Designing a minibinder against an LprI domain

A leucine on a helix, flanked in sequence by a valine and another leucine, gives this binding site its most distinctive feature: a small hydrophobic ridge among polar side chains and tyrosines. The target is a lysozyme inhibitor LprI N-terminal domain-containing protein from Pseudoalteromonas, and the binder is a helical miniprotein of 78 residues. All structures and binding effects described here are predicted by computer, not measured in a laboratory.

Target sequence: MLLSINALAQNDEKPCSKGKVLLQLQCLDQAIIDHKRTRQTWLTKLEKEVEIKQNNTGNTQLFLSFQRSKNSFDSYISDNCQWRYLNELPNSQQAALKYKRCELAVIDQQITILKGGY

Starting binder: SEQERAFEELRRRLKRLRERGNLEAQFVYAVPVDFRSEDFTPEEIRKIIAWLERMLESTDDPELRRLIRELIRLIREA

A model of the two together, with the target as the first chain:
């Protein structure tokens, strides 16, 4: 189990936390792009598995439910991270950082779930 | 200074876009608030410009595109 190993990661690493705010934002955006590519790879892989299973079983709701879940996650990022942005105003720099860190963290969590092979 | 007045004007226009719900304006707004040329090396300035150019390529809002272009110009001239 990875839980004990991950305790050290919880203590040590907030990504892109060093340097001036604009450089942190640039770093976070690059990380988000990279995470989105990874997420898309896993989504494509899972989509193919879901499509094969639907074809084999005739359950026409399976693929639609998968697509709906994917779309709901994209909406969740915006909703969940926007209130964190607004909560930091009028400090617009910290607000921008909070949004981007939220977005990166949420995508990272989704990648972990996708890797679970459902 | 003239540059400070230009950044202040851009800040106000970006704030208006943010208030109208433009999410990308939220992040661009940090630039005129925080940018001081003496705080960054030439390499760091290139990274900030590249970041703004990526956002310019990804946004369709004509007013935000104009504001990003003007920010890049001001940063290069600083």
């Amino acid at each position: 189990m990875l839980l004990s190993i991950n305790a050290l990661a919880q203590n040590d690493e907030k990504p892109c936390s060093k340097g001036k705010v604009l450089l942190q934002l640039q770093c976070l955006d690059q990380a988000i792009i990279d995470h989105k590519r990874t997420r898309q790879t896993w989504l494509t892989k899972l989509e193919k598995e879901v499509e094969i299973k639907q074809n084999n079983t005739g359950n026409t709701q399976l693929f639609l439910s998968f697509q709906r879940s994917k779309n709901s996650f994209d909406s969740y990022i915006s909703d969940n991270c926007q209130w964190r942005y607004l909560n930091e105003l009028p400090n617009s720099q910290q607000a921008a950082l909070k949004y981007k860190r939220c977005e990166l963290a949420v995508i990272d969590q989704q990648i972990t779930i996708l890797k679970g092979g459902y | 200074s003239e540059q400070e007045r230009a950044f202040e004007e851009l800040r106000r226009r970006l704030k208006r876009l943010r208030e109208r719900g433009n999410l990308e304006a939220q992040f661009v707004y940090a630039v005129p608030v925080d940018f001081r040329s003496e705080d960054f090396t030439p390499e760091e300035i290139r990274k900030i410009i590249a970041w703004l150019e990526r956002m310019l390529e990804s946004t369709d809002d004509p007013e935000l595109r104009r504001l990003i272009r003007e920010l890049i110009r001001l940063i290069r001239e600083a």

That leucine is the target's Leu22, initially surrounded by the binder's Asp34, Phe35, Phe40 and Ile48. Binder helix 2 also faces the target's surface from Gln82 to Lys100, while helix 3 follows it from Leu22 to Ile33. Every change is made in the binder, and each trial modifies the running best, at first the starting design.

Trial 1 combines L23T, I48L and W51F, and ranks far lower. In the running best, Ile48 on helix 3 rests against the target's Leu22 and Leu23, while Trp51 covers the target's Leu25 and Gln26 and hydrogen-bonds to its Asp29. The binder's own Leu23 hardly reaches the target. Phenylalanine cannot donate that hydrogen bond, but the variant has no reliable placement, so the cause is uncertain.

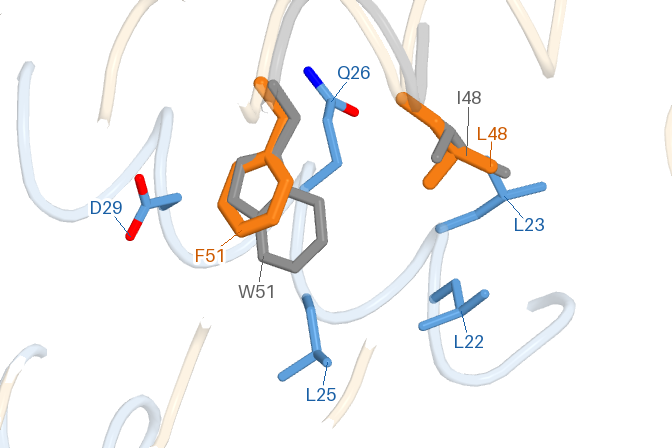
W51F and I48L beside target Leu22, Leu23 and Asp29, with old side chains gray, new ones orange and target residues blue. Dashes in these pictures mark polar contacts in a single prediction; some don't hold up in repeat predictions, and the text doesn't count them.

With D34H, I48S and W51K, trial 2 is predicted to bind far more weakly. It replaces Asp34, a hydrogen-bond partner of the target's Gln93, and makes hydrophobic positions on helix 3 polar. No dependable complex emerges, perhaps because serine and lysine cover the target's leucines poorly.

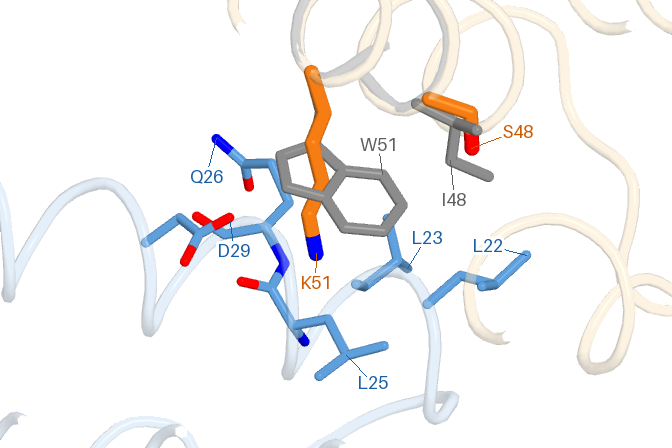
W51K and I48S, overlaid on the earlier pose, near target Leu22, Leu23 and Asp29.

Trial 3, F27S with F35G and F40L, gives a much poorer predicted binder. Phe27 on helix 2 normally lies against the target's Ala96, Tyr99 and Lys100, while Phe35 and Phe40 meet the ridge. Removing these rings probably strips packing from both areas, though the variant cannot be placed with confidence.

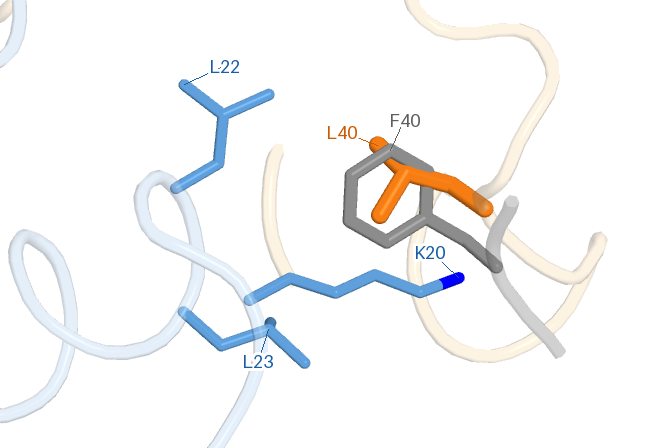
F40L beside target Lys20, Leu22 and Leu23.

Trial 4 makes F40V and E44Q, and ranks far lower. From the binder's loop, Phe40 spans the target's Lys20, Leu22 and Leu23, whereas valine only grazes the lysine. The binder's Phe35, Asp39 and Ile48 lose contacts too. Since Gln44 still meets the target's Leu23, the missing ring is the likelier cause.

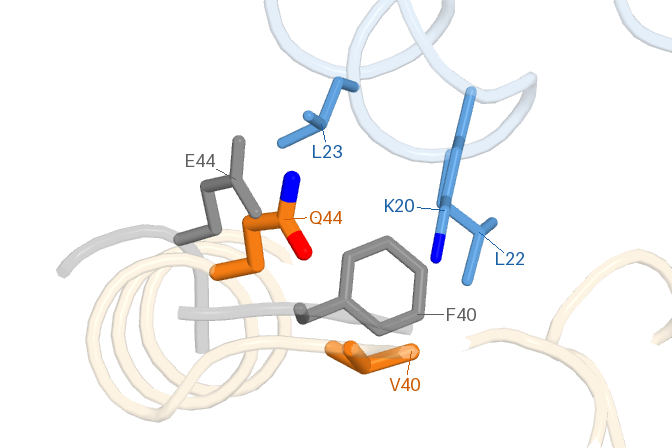
F40V and E44Q with target Lys20, Leu22 and Leu23.

F27V, V33S and F40T, in trial 5, make predicted binding much weaker. Val27 keeps only the target's Lys100, and Thr40 falls short of the ridge. Ser33 gains hydrogen bonds to the target's Ser92 and Gln93, but these apparently cannot replace aromatic packing.

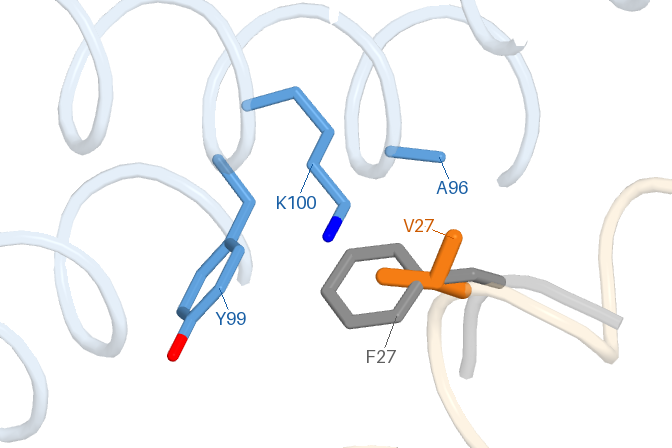
F27V beside target Ala96, Tyr99 and Lys100.

Trial 6 introduces L14A, Q26I and F27Y, and ranks far lower. Position 14 on helix 1 has no lasting target contact. Ile26 stays against the target's Tyr85 but cannot keep glutamine's hydrogen bond to its Gln82. Tyr27 leaves the target's Ala96 and Tyr99 and bonds to its Asp29 and Lys100, possibly a poor exchange of packing for polar contacts.

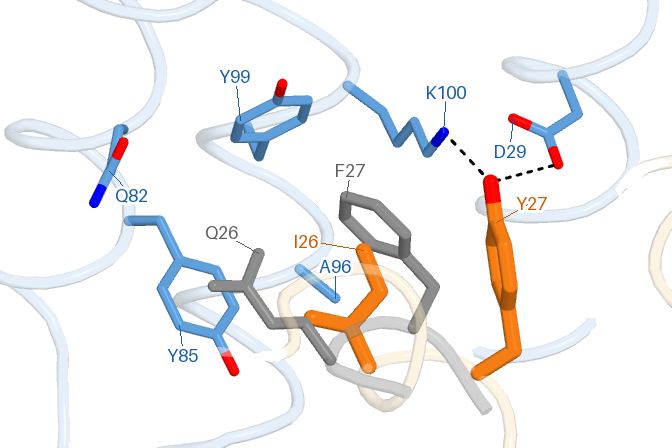
F27Y and Q26I among target Asp29, Gln82, Tyr85, Tyr99 and Lys100.

Pairing F27Y with R54I, trial 7 yields a poorer predicted binder. Tyr27 again loses the target's Ala96, which hints that its hydroxyl fits awkwardly. On helix 3, Arg54 bonds to the target's Gln30 and lies against its Ile33, but the shorter isoleucine scarcely reaches either. Both changes may contribute.

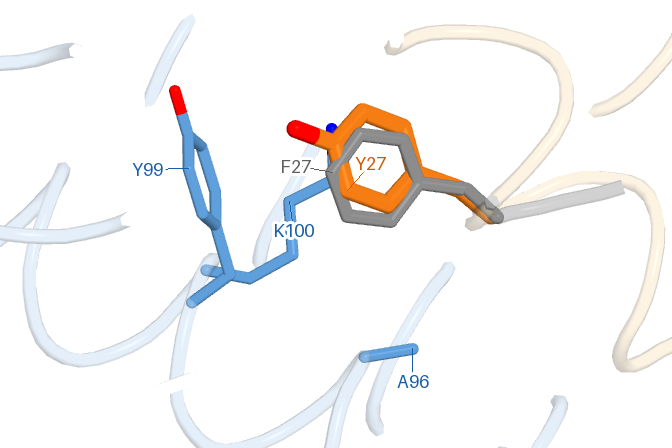
F27Y near target Ala96, Tyr99 and Lys100.

Trial 8, D34E with E44R, ranks far lower. The acid beside the target's Leu22 and Gln93 grows longer, and the charge beside its Leu23 reverses. Arginine might be repelled by the target's nearby Lys20, but there is no trustworthy pose in which to check.

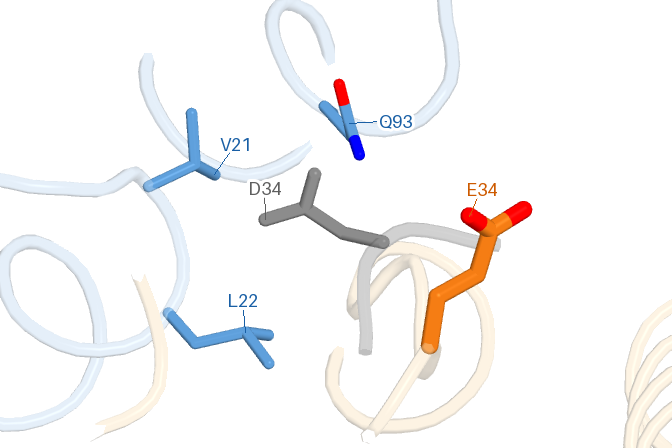
D34E, overlaid on the earlier pose, with target Val21, Leu22 and Gln93.

In trial 9, E44R and R54M give much weaker predicted binding. Methionine lacks the polar group with which Arg54 bonds to the target's Gln30, and again the binder finds no clear placement. Suspicion falls on E44R, shared with trial 8, although neither trial isolates it.

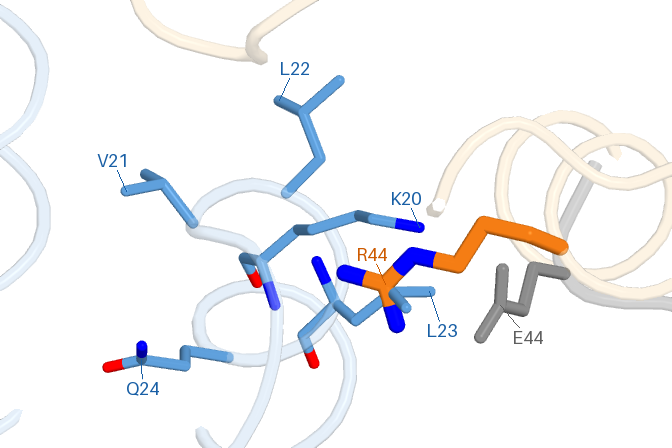
E44R, overlaid on the earlier pose, near target Lys20 and Leu23.

Trial 10 brings R18A, L23F and Q26M, and is a far poorer predicted binder. Phe23 gains packing against the target's Gln82, but Met26 loses the hydrogen bond to it, and Ala18 on helix 1 lets go of the target's Tyr85. Packing on the target's Gln93 and Lys20 also thins, suggesting a wider disturbance.

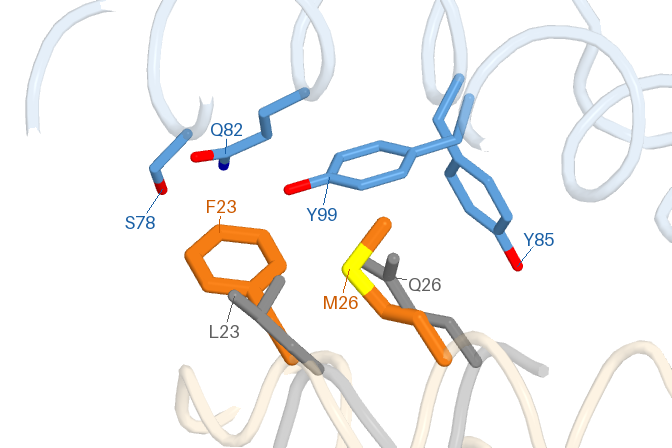
Q26M and L23F beside target Gln82, Tyr85 and Tyr99.

V33E and E44D leave trial 11 ranked about level with the running best, and are not kept. Position 33 trades packing on the target's Gln93 for a hydrogen bond to its Ser92. Asp44 retains both the negative charge and the contact with the target's Leu23, which may explain the tolerance.

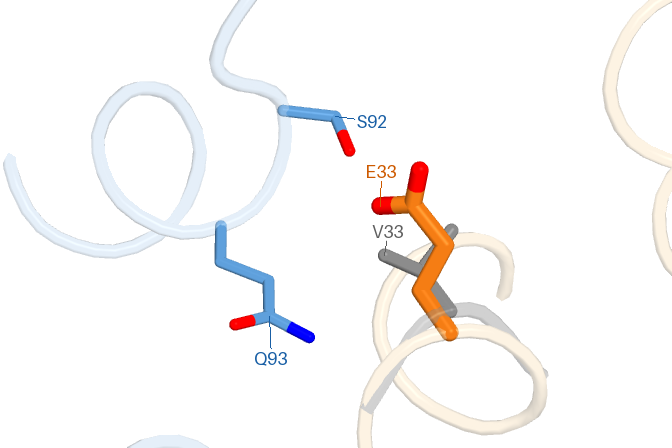
V33E with target Ser92 and Gln93.

Trial 12 makes F27W and W51N, and predicted binding is about unchanged, so the starting design stays. Trp27 keeps the old contacts and adds the target's Tyr85. Asn51 preserves the bond to the target's Asp29 but loses its Leu25, and helix 2 gives up packing on its Leu22. Gains and losses may cancel.

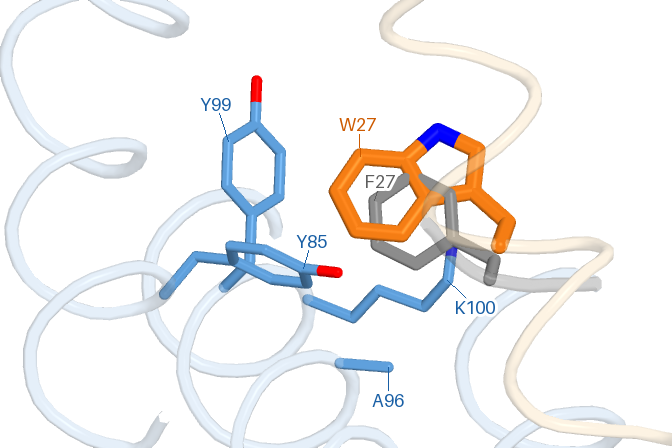
F27W among target Tyr85, Ala96, Tyr99 and Lys100.

Trial 13, carrying Q26W, D34W and W51Q, ranks far lower. Bulky rings replace the hydrogen-bond partners of the target's Gln82 and Gln93, while helix 3 loses its ring. Crowding is plausible, but without a reliable pose the contacts cannot explain the result.

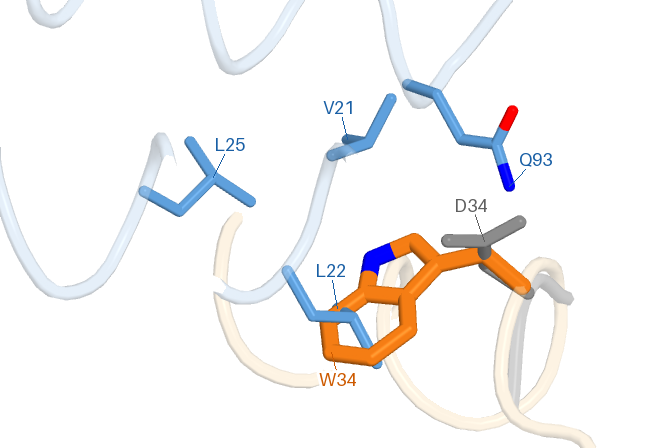
D34W, overlaid on the earlier pose, near target Val21, Leu22 and Gln93.

Trial 14, carrying L23F, A30E and D34L, ranks higher and becomes the running best. Leu34 gives up aspartate's hydrogen bond but keeps its packing and adds the target's Val21, a sensible match for a nonpolar ridge. Where Ala30 makes little contact, Glu30 bonds to the target's Ser92 and lies along its Gln93. Phe23 only brushes the target's Gln82. The gains seem to outweigh Arg18 leaving the target's Tyr85, though no single change can be credited.

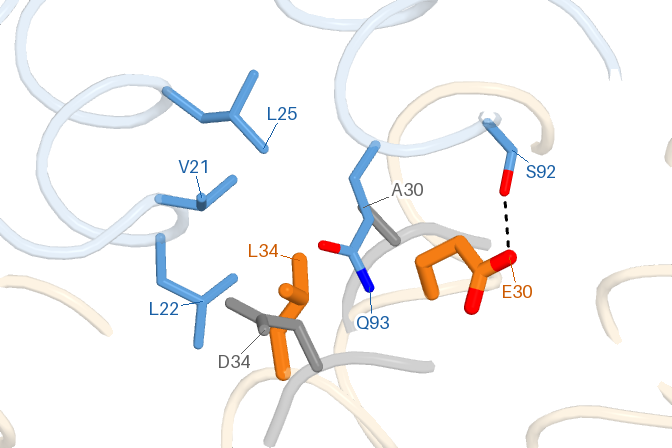
D34L and A30E with target Val21, Leu22, Ser92 and Gln93.

Trial 15 adds Q26R and R54Q, and is predicted to bind more tightly, so both are carried forward. Arg26 loses the bond to the target's Gln82 but stays on its Tyr85, whose ring may favor a positive neighbor. Gln54 bonds to the target's Gln30, which Arg54 no longer does in the trial 14 design. The binder's Phe23 and Phe27 also settle against that tyrosine. Either change could be responsible.

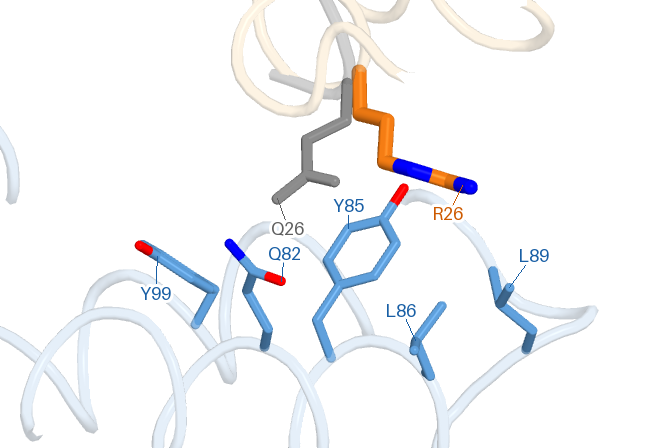
Q26R near target Gln82, Tyr85 and Tyr99.

With F23H and F40G, trial 16 is a poorer predicted binder. Phe23 now touches the target's Gln82, Tyr85 and Tyr99, and histidine keeps only Tyr99. Gly40 has no side chain to cover the ridge. Lost packing in both areas probably matters.

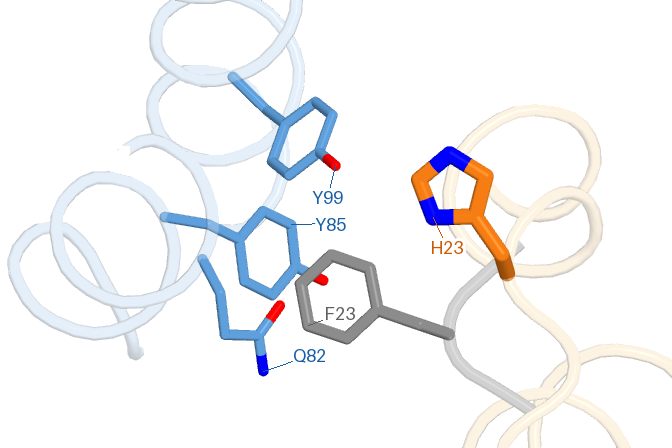
F23H beside target Gln82, Tyr85 and Tyr99.

Trial 17 makes F27Y, E30A and E38D, and ranks lower. Tyr27 loses the target's Tyr85 and Ala96, and Ala30 forfeits the bond to its Ser92. In the loop, Asp38 meets the target's Lys20 as Glu38 does, so the helix 2 changes look more costly.

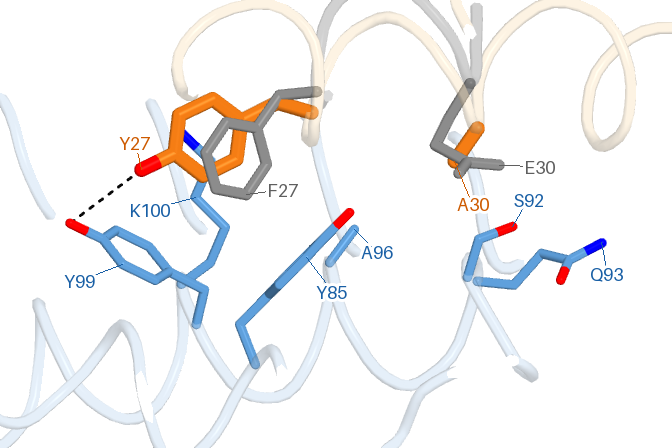
F27Y and E30A among target Tyr85, Ser92, Gln93 and Ala96.

The overall best is the trial 15 design, which carries L23F, Q26R, A30E, D34L and R54Q. It ranks far higher than the start, and its interface is predicted with confidence.

Final binder: SEQERAFEELRRRLKRLRERGNFEARFVYEVPVLFRSEDFTPEEIRKIIAWLEQMLESTDDPELRRLIRELIRLIREA

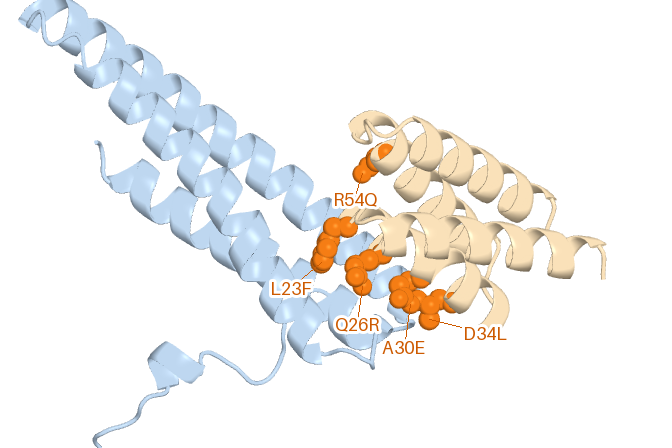
The final complex, with the target pale blue, the binder pale orange and side chains that differ from the start as orange spheres.

The predictions favor hydrophobic cover for the target's Val21, Leu22 and Leu23, supplied by the binder's Val31, Leu34, Phe40, Ile48 and Trp51. Around the target's Tyr85 and Tyr99, they favor aromatic rings at binder positions 23 and 27, with Arg26 alongside. Polar binder residues complete the interface: Glu30 bonds to the target's Ser92, Trp51 to its Asp29 and Gln54 to its Gln30, while Glu44 forms a salt bridge with its Lys20. Because changes come in groups, the cautions are inferences: avoid shrinking Phe40, putting tyrosine or a small residue at 27, placing arginine at 44, or giving position 51 a side chain that cannot bond to the target's Asp29.